User: What is the target, and where is its site?

Reply: It is the signal recognition particle 19 kDa protein from Euryarchaeota, part of the machinery that directs new proteins to membranes. The site spans two helices and the loops and strand beside them.

User: I have the target and a starting nanobody, each numbered sequentially along its chain.

Target: MKTIIWPVYIDSKKSRKEGRKIPKKEAVSSPSLSDISRAARKLNLSPKTENNKSFPGSWYDNSGRVIVERGEISKREILLKISNMIKGTRS

Nanobody: QVQLQESGGGLVQPGGSLRLSCSASGSTSSLFVMGWYRQALGKQRELVANINSNGNTNYIDSVKGRFTISRDNAKNMVYLQMNSLKPEDTAVYFCNALDLGLRPGRLVKDYWGQGTQVTVSS

This is the structural model for those sequences.
């Protein structure tokens, strides 16, 4: 099962109205595509990066996105794990 | 909490084979992903291959078709079969185990072995 991960989903500097999908305290500041892809690869999620894509509702953002292979892990858990992984790397 | 011990490194001629083994001990019940990284002299450590508890594997492009990662969950072992070795594969190989923290808010923690030298030279 493929899942699209937009940087806004886990960005602590974005509101839920802007697209954040996890609690602010679980999110990470200004995640890059590189941060997300690296975390996803370490989590064994087979990431694919697509640059120059815009999140619906923020089409001017042009943030890009990462597509991952979701096995047994729910979409929400994937977001939490990726955010947690990026936080661990930055510590 | 978790100790990783590698074995199987050594000196081999181009085209040869080596099998790396990694034993995980300690509080291993939460480990989700195990794998191998390598670091050549003067280079950054890079992922080579990893494998999750369900057997799903991931490889970097330069080793696909030549390296095979496998896992024995009952023995807490991960293996890297390395065939058709090239001088470019020369590096210190590190075992890695990733504790994903199954609850929200737990940080991901990884564990590393000491490394084993693989040298491919004529």
């Amino acid at each position: 099962m493929k899942t699209i991960i937009w940087p806004v989903y886990i960005d602590s500097k974005k509101s839920r109205k802007e697209g954040r999908k996890i609690p602010k305290k679980e999110a990470v500041s200004s995640p890059s595509l590189s941060d997300i892809s690296r975390a996803a690869r370490k989590l064994n999620l087979s990431p694919k990066t697509e640059n120059n894509k815009s999140f619906p509702g923020s089409w001017y953002d042009n943030s890009g996105r990462v597509i991952v292979e979701r096995g047994e892990i729910s979409k929400r858990e994937i977001l939490l794990k990726i955010s947690n992984m990026i936080k661990g790397t930055r510590s | 909490q978790v100790q990783l011990q590698e074995s199987g490194g050594g000196l081999v001629q181009p085209g040869g084979s080596l099998r790396l083994s990694c034993s995980a001990s300690g509080s291993t019940s939460s480990l989700f992903v195990m794998g191998w990284y390598r670091q050549a002299l003067g280079k950054q450590r890079e992922l080579v291959a990893n494998i999750n508890s369900n057997g799903n594997t991931n490889y970097i492009d330069s080793v696909k078709g030549r390296f095979t990662i496998s896992r024995d969950n009952a023995k807490n072992m991960v293996y890297l079969q390395m065939n058709s070795l090239k001088p470019e594969d020369t590096a210190v190989y590190f075992c890695n185990a990733l504790d994903l923290g199954l609850r929200p808010g737990r940080l991901v923690k990884d564990y590393w072995g000491q490394g084993t030298q693989v040298t491919v030279s004529s």

How are edits judged?

Reply: Structures and outcomes are computed, not measured, with each effect resting on a score for the predicted interface. Every mutant of the nanobody is compared with the baseline, the best design so far.

User: What does Thr57His do in CDR2?

Reply: The starting design has no reliable placement on the target, so Thr57 has no known partner. The mutant is about level by the score and just as uncertainly placed. The baseline stays.

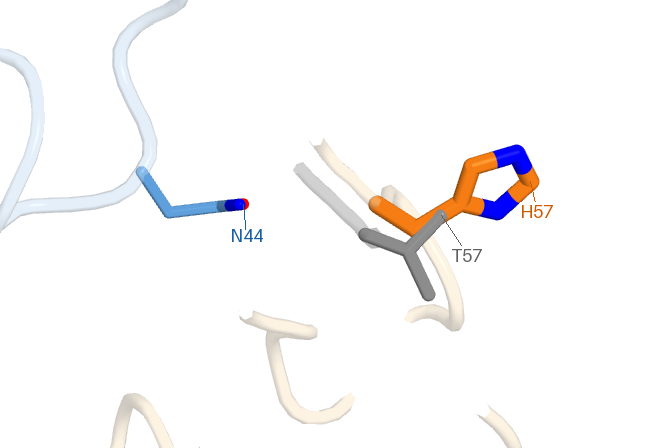
Thr57His near target Asn44, with the old side chain gray, the new one orange and target residues blue. Each close-up shows one of several predicted models, with close polar atoms joined by dashes; the description keeps to bonds found in a majority of the models.

User: And Asn50Tyr in CDR2, with Leu107Arg and Val108Asp in CDR3?

Reply: Again, the old residues have no dependable contacts. This mutant comes out behind in the prediction and is dropped. It also lacks a settled position, so contacts cannot explain why.

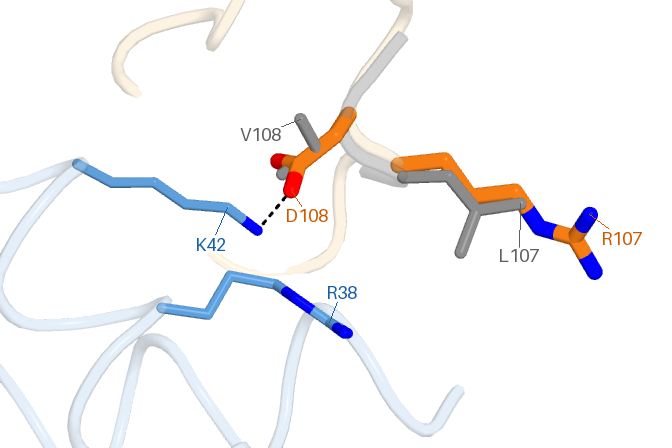
Val108Asp and Leu107Arg with target Arg38 and Lys42, the old binder laid onto the new pose.

User: What about Asn56Lys in CDR2?

Reply: Asn56 has no established partner. The mutant is superior by the score and becomes the baseline. A defined pose appears, with Lys56 hydrogen bonding through its backbone to target Asn44, reaching the backbones of Asn44 and Glu69, and forming a salt bridge with Glu69. Its long, positive side chain probably helps anchor the loop.

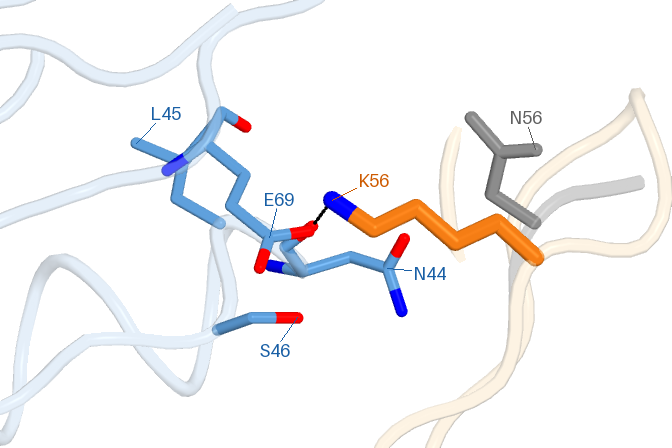
Asn56Lys with target Asn44, Ser46 and Glu69.

User: Suppose Asn58Glu in CDR2 is paired with Gly105Thr in CDR3?

Reply: Asn58 only grazes target Arg41 and Asn44, while Gly105's backbone bonds to target Glu77. The pair comes out ahead in the prediction and is kept. Glu58 rests against Asn44 and Ser46, hydrogen bonding to Ser46's side chain and backbone. Thr105's backbone bonds to Lys81, and binder Arg106 now meets target Leu80. Glutamate's reach plausibly helps, but either edit could be responsible.

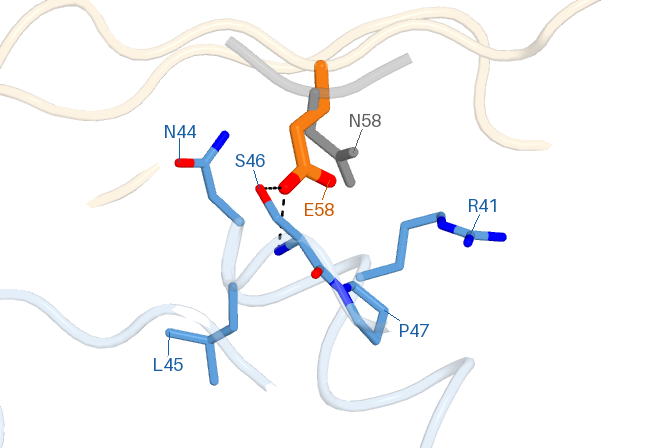
Asn58Glu with target Arg41, Asn44 and Ser46.

User: How does Lys56Asn fare alongside Leu100Phe in CDR3?

Reply: In this baseline, Lys56 hydrogen bonds to target Asn44 and Ser46, and Leu100 lies against target Lys81. The mutant is inferior by the score and is set aside. Asn56 keeps only its backbone bond to Asn44. Phe100 adds contact with Leu43, but binder Arg106 loses Leu80 and a salt bridge to target Glu26. Shortening residue 56 likely costs something, though the ring may too.

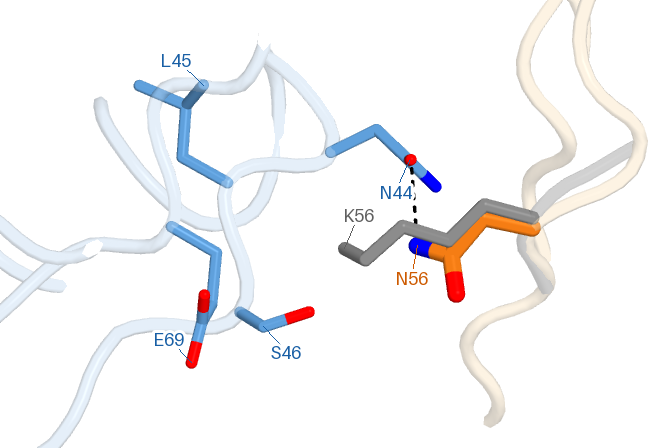
Lys56Asn with target Asn44, Ser46 and Glu69.

User: And Phe32Ile in CDR1 with Leu107Ile?

Reply: Phe32 leans on target Ile73, and Leu107's backbone bonds to Lys81. The prediction is roughly a tie, leaving the baseline in place. Ile32 has no lasting partner, Ile107 just brushes Asn84, and binder Thr105 loses its Lys81 bond. Those contacts may matter little.

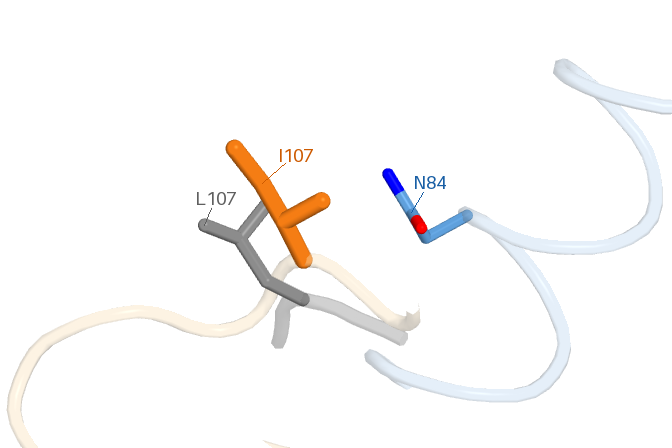
Leu107Ile beside target Asn84.

User: What happens with Asp110Glu in CDR3?

Reply: Asp110 sits against target Lys42 and forms a salt bridge with it. The mutant comes out ahead in the prediction, making it the baseline. Glu110 keeps the bridge while the loop's other contacts change. The backbones of binder Leu100 and Arg103 now bond to target Lys81, and Pro104 meets Glu77. Leu100's packing and Thr105's bond to Lys81 disappear, as does Arg106's bridge to Glu26. The extra carbon may let the loop settle while holding the charge pair.

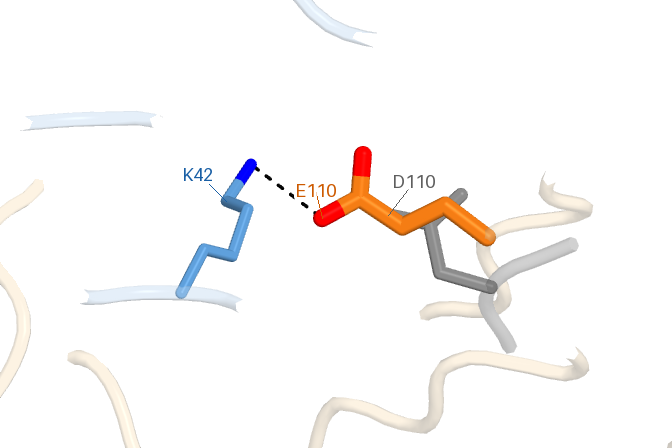
Asp110Glu with target Lys42.

User: What about Asn50Gly with Thr57Val?

Reply: Asn50 hydrogen bonds to the backbone of target Arg41 and both bonds to and packs against Asn44, which Thr57 only skims. This mutant is far inferior by the score and is discarded. Both new residues scarcely reach Asn44, and binder Asn52 loses its bond there too. Removing Asn50's amide probably breaks up a polar network, though the edits are not separated.

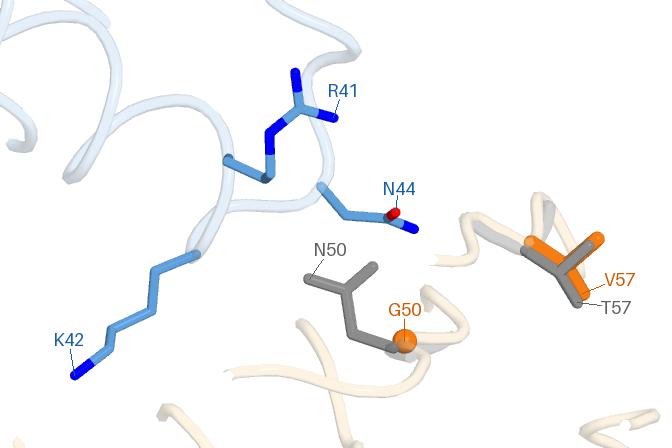
Asn50Gly and Thr57Val with target Arg41, Lys42 and Asn44.

User: And Asn50Tyr, Thr57Ala and Glu58Asp together?

Reply: Asn50 and Thr57 start from those same contacts, and Glu58 lies against target Asn44 and bonds to Ser46. The trio comes out far behind in the prediction, so the baseline holds. Tyr50 keeps the Arg41 backbone bond and packs on Arg41 and Asn44, but has no hydrogen bond to Asn44. Ala57 loses touch, and the shorter Asp58 makes no Ser46 bonds. Extra packing seemingly cannot replace these polar links.

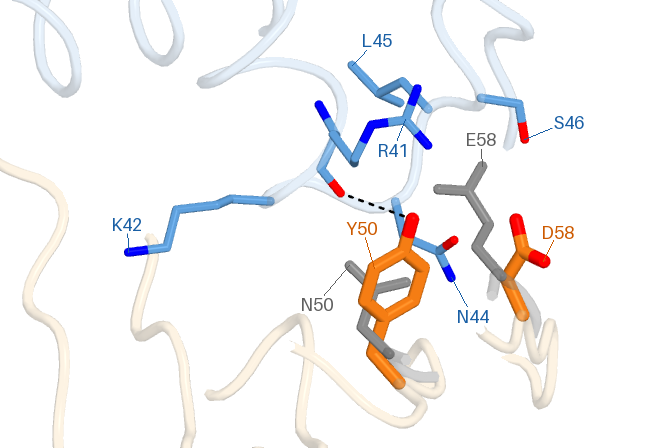
Asn50Tyr and Glu58Asp with target Arg41, Asn44 and Ser46.

User: How about Ile51Val in CDR2 with Val108Leu?

Reply: Ile51 hardly meets target Asn44, while Val108 packs against Lys81 and Met85 and bonds through its backbone to Asn84. By the score this mutant is inferior, and it is not kept. Val51 remains peripheral. Leu108 retains the packing without the Asn84 bond, and binder Arg103 and Pro104 lose their hold on target Lys81, with Pro104 also leaving Glu77. The larger leucine may nudge CDR3 away.

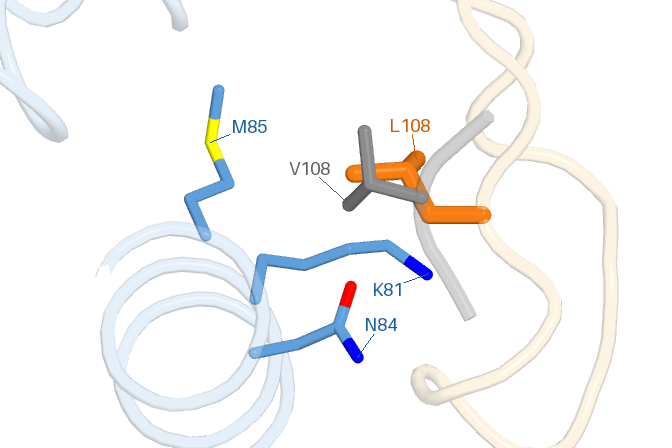
Val108Leu with target Lys81, Asn84 and Met85.

User: What does Ile51Phe do alone?

Reply: Ile51 has only that faint contact with target Asn44. The prediction puts the mutant far behind, and it is dropped. Phe51 is no more engaged, yet binder Pro104 loses target Glu77 and Lys81, while Leu100 regains packing on Lys81. Local contacts do not explain this. The position usually faces a nanobody's core, where a bulky ring could disturb the loops.

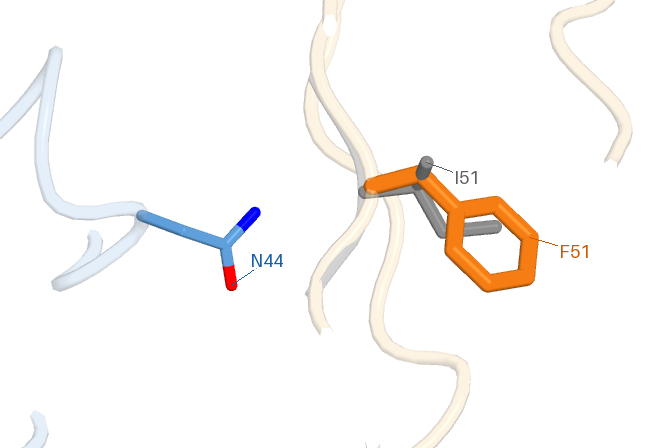
Ile51Phe near target Asn44.

User: And Leu100Pro with Pro104Glu in CDR3?

Reply: Both old residues bond through their backbones to target Lys81, and Pro104 also rests on Glu77. The mutant is inferior by the score and goes no further. Pro100 packs against Leu43, Lys81 and Met85 without the bond, and Glu104 only grazes Lys25 and Glu26. The pose shifts, giving binder Phe32 and Asn52 new contacts with target Leu43, while binder Leu47 and Asn50 lose Arg41 and Val33 loses Asn44. Moving a proline probably reshapes CDR3.

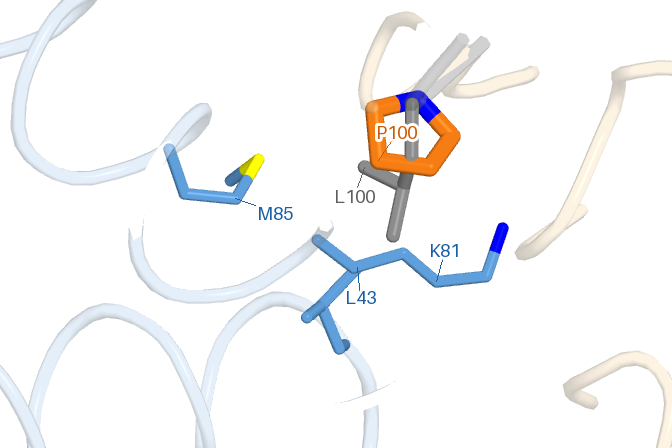
Leu100Pro with target Leu43, Lys81 and Met85, the old binder laid onto the new pose.

User: What if Pro104Glu comes with Lys56Arg and, in CDR3, Leu98Val?

Reply: Pro104 contacts target Glu77 and Lys81, Lys56 bonds to Asn44 and Ser46, and Leu98 packs against Lys42 and Leu43. This combination comes out behind in the prediction, leaving the baseline unchanged. Arg56 preserves lysine's bonds and adds one to Asn44. Val98 touches Met85 instead of its old partners, and Glu104 merely skims Arg76. The CDR3 edits look the likelier cause.

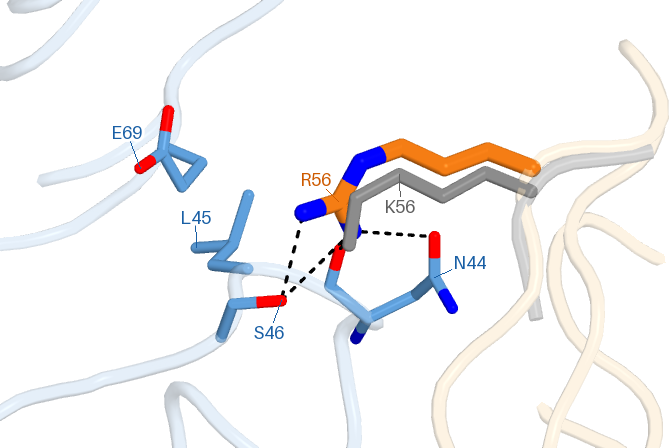
Lys56Arg with target Asn44, Ser46 and Glu69.

User: And Lys56Ser with Leu98Asp?

Reply: Lys56 holds target Asn44 and Ser46, and Leu98 covers Lys42 and Leu43. The mutant is far inferior by the score and is discarded. No reliable pose remains. Serine presumably lacks lysine's reach, and aspartate puts a charge against a greasy patch, but their shares are unknown.

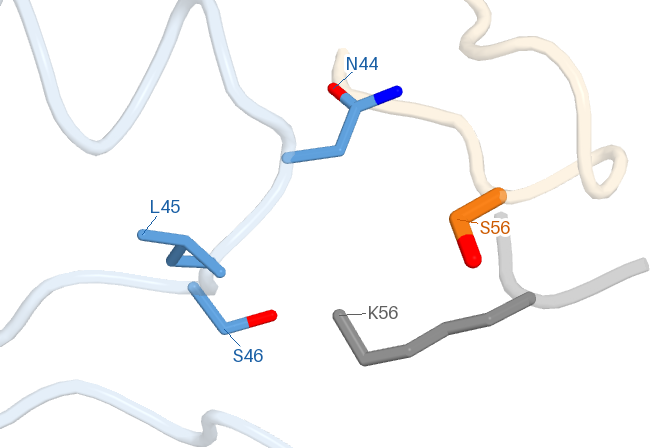
Lys56Ser with target Asn44, Leu45 and Ser46.

User: How do Ile51Glu and Glu58Gln fare?

Reply: Ile51 brushes target Asn44, while Glu58 packs there and bonds to Ser46. The score is essentially unchanged, and so is the baseline. Glu51 stays peripheral. Gln58 bonds to the backbones of Arg41 and Ser46 and rests on Arg41 and Asn44, suggesting that length and hydrogen bonding matter more than charge at 58.

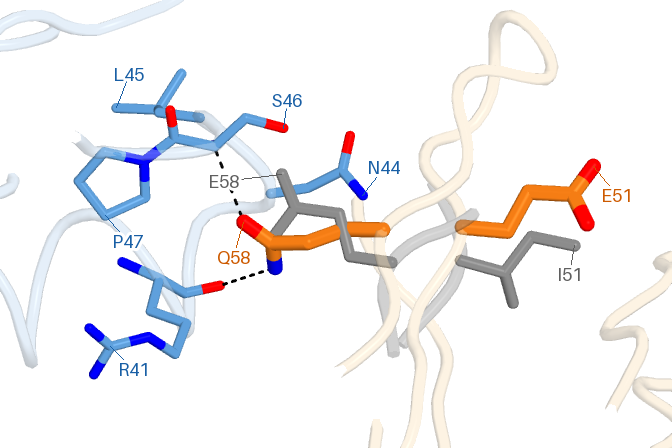
Glu58Gln and Ile51Glu with target Arg41, Asn44 and Ser46.

User: What about Leu100Ile?

Reply: Leu100's backbone bonds to target Lys81. The mutant comes out far behind in the prediction and is not kept. Ile100 retains that bond and packs against Leu43, Lys81 and Met85, but the pose shifts as it does in the Pro100 mutant. Binder Val33, Leu47 and Asn50 again lose contacts with target Asn44 or Arg41. Branching close to the backbone may force a local fit at the expense of the wider interface.

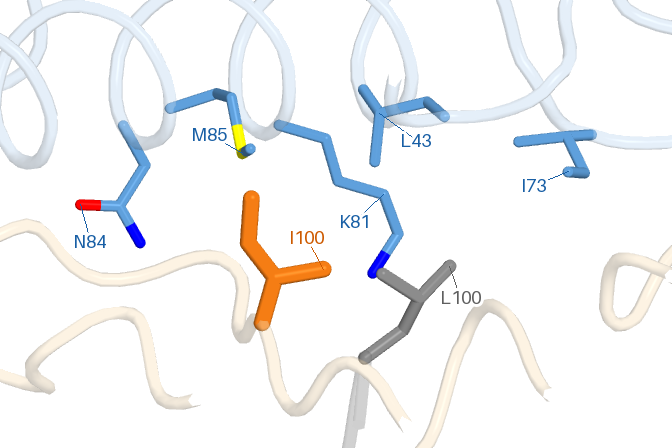
Leu100Ile with target Leu43, Lys81 and Met85.

User: And Arg106Ser in CDR3?

Reply: Arg106 now contributes only a backbone bond to target Lys81. The mutant is superior by the score and takes over as baseline. Ser106 makes the same bond, so contacts leave the gain unexplained. Shedding an unpaired positive charge near a lysine might help.

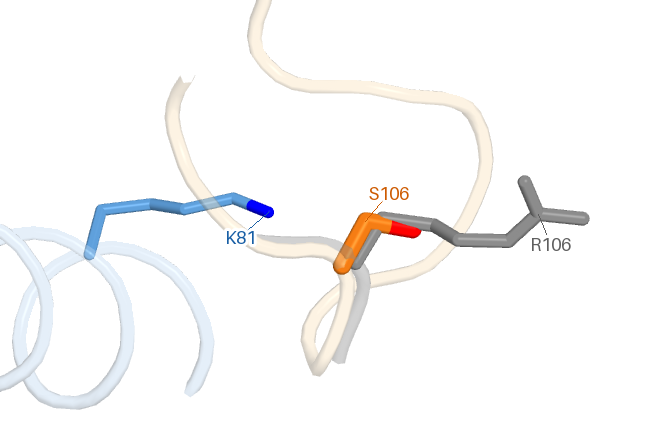
Arg106Ser beside target Lys81.

User: What does Phe32Tyr do?

Reply: Phe32 lies against target Ile73. The two designs come out about even in the prediction, so the baseline stays. Tyr32 packs the same way, and its hydroxyl apparently adds nothing.

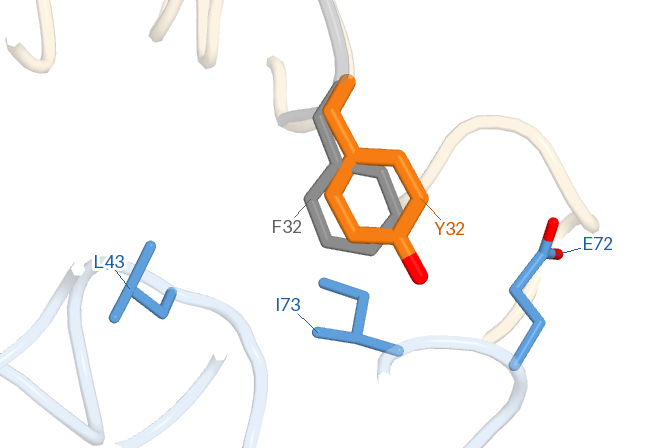
Phe32Tyr with target Leu43, Glu72 and Ile73.

User: And Ser30Thr and Leu31Ile in CDR1, with Leu107Pro?

Reply: Neither CDR1 residue has a steady partner, and Leu107 rests on target Asn84. The mutant comes out ahead in the prediction and becomes the baseline. Thr30 and Ile31 remain unengaged, Pro107 hardly reaches Asn84, and binder Leu100 packs on target Lys81 again. Proline may stiffen CDR3 usefully, but no single edit can be credited.

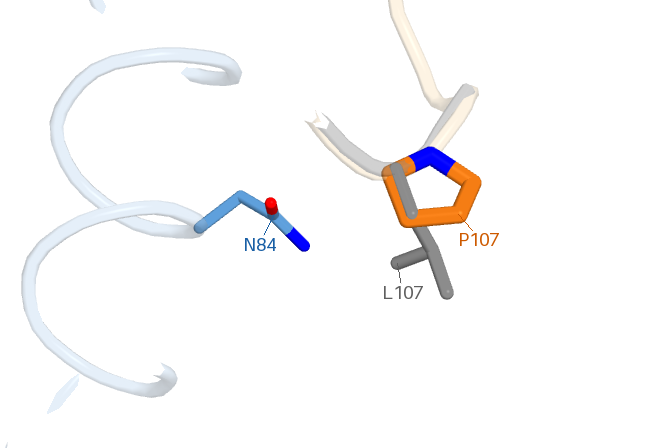
Leu107Pro beside target Asn84.

User: Which design is best overall?

Reply: That baseline, carrying Ser30Thr, Leu31Ile, Asn56Lys, Asn58Glu, Gly105Thr, Arg106Ser, Leu107Pro and Asp110Glu. It is far superior to the start by the score, with a confidently predicted interface.

Its sequence is: QVQLQESGGGLVQPGGSLRLSCSASGSTSTIFVMGWYRQALGKQRELVANINSNGKTEYIDSVKGRFTISRDNAKNMVYLQMNSLKPEDTAVYFCNALDLGLRPTSPVKEYWGQGTQVTVSS

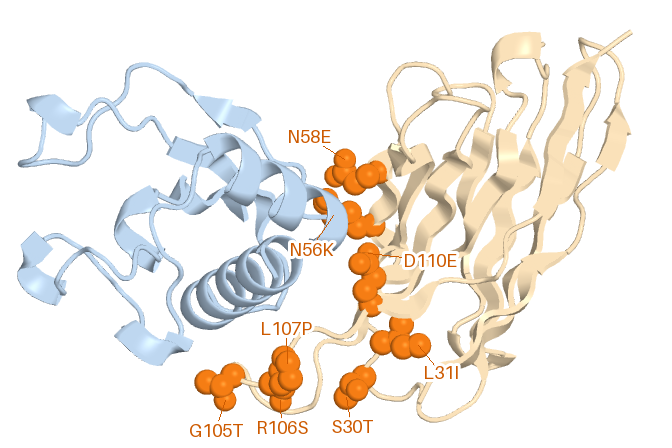
The final complex, with the target pale blue, the binder pale orange and side chains that differ from the start as orange spheres.

User: So what does this target want from a binder?

Reply: The predictions favor a polar CDR2 around target Arg41, Asn44 and Ser46, with asparagines at binder positions 50 and 52, a long positive side chain at 56, and glutamate or glutamine at 58. Binder Val33, Tyr37, Leu47 and Leu98 supply packing along target Arg41 to Asn44, and Glu110 pairs with target Lys42.

In CDR3, they favor a shape that presents backbone to target Lys81 and Asn84, with leucine at 100, proline at 104, a small serine at 106 and valine at 108. They argue against phenylalanine at 51 and isoleucine at 100 and, on evidence from combined edits, against replacing Asn50, shortening 56 or 58, or putting a charge at 98. Extra local packing is best avoided when it pulls the binder away from target Arg41 and Asn44.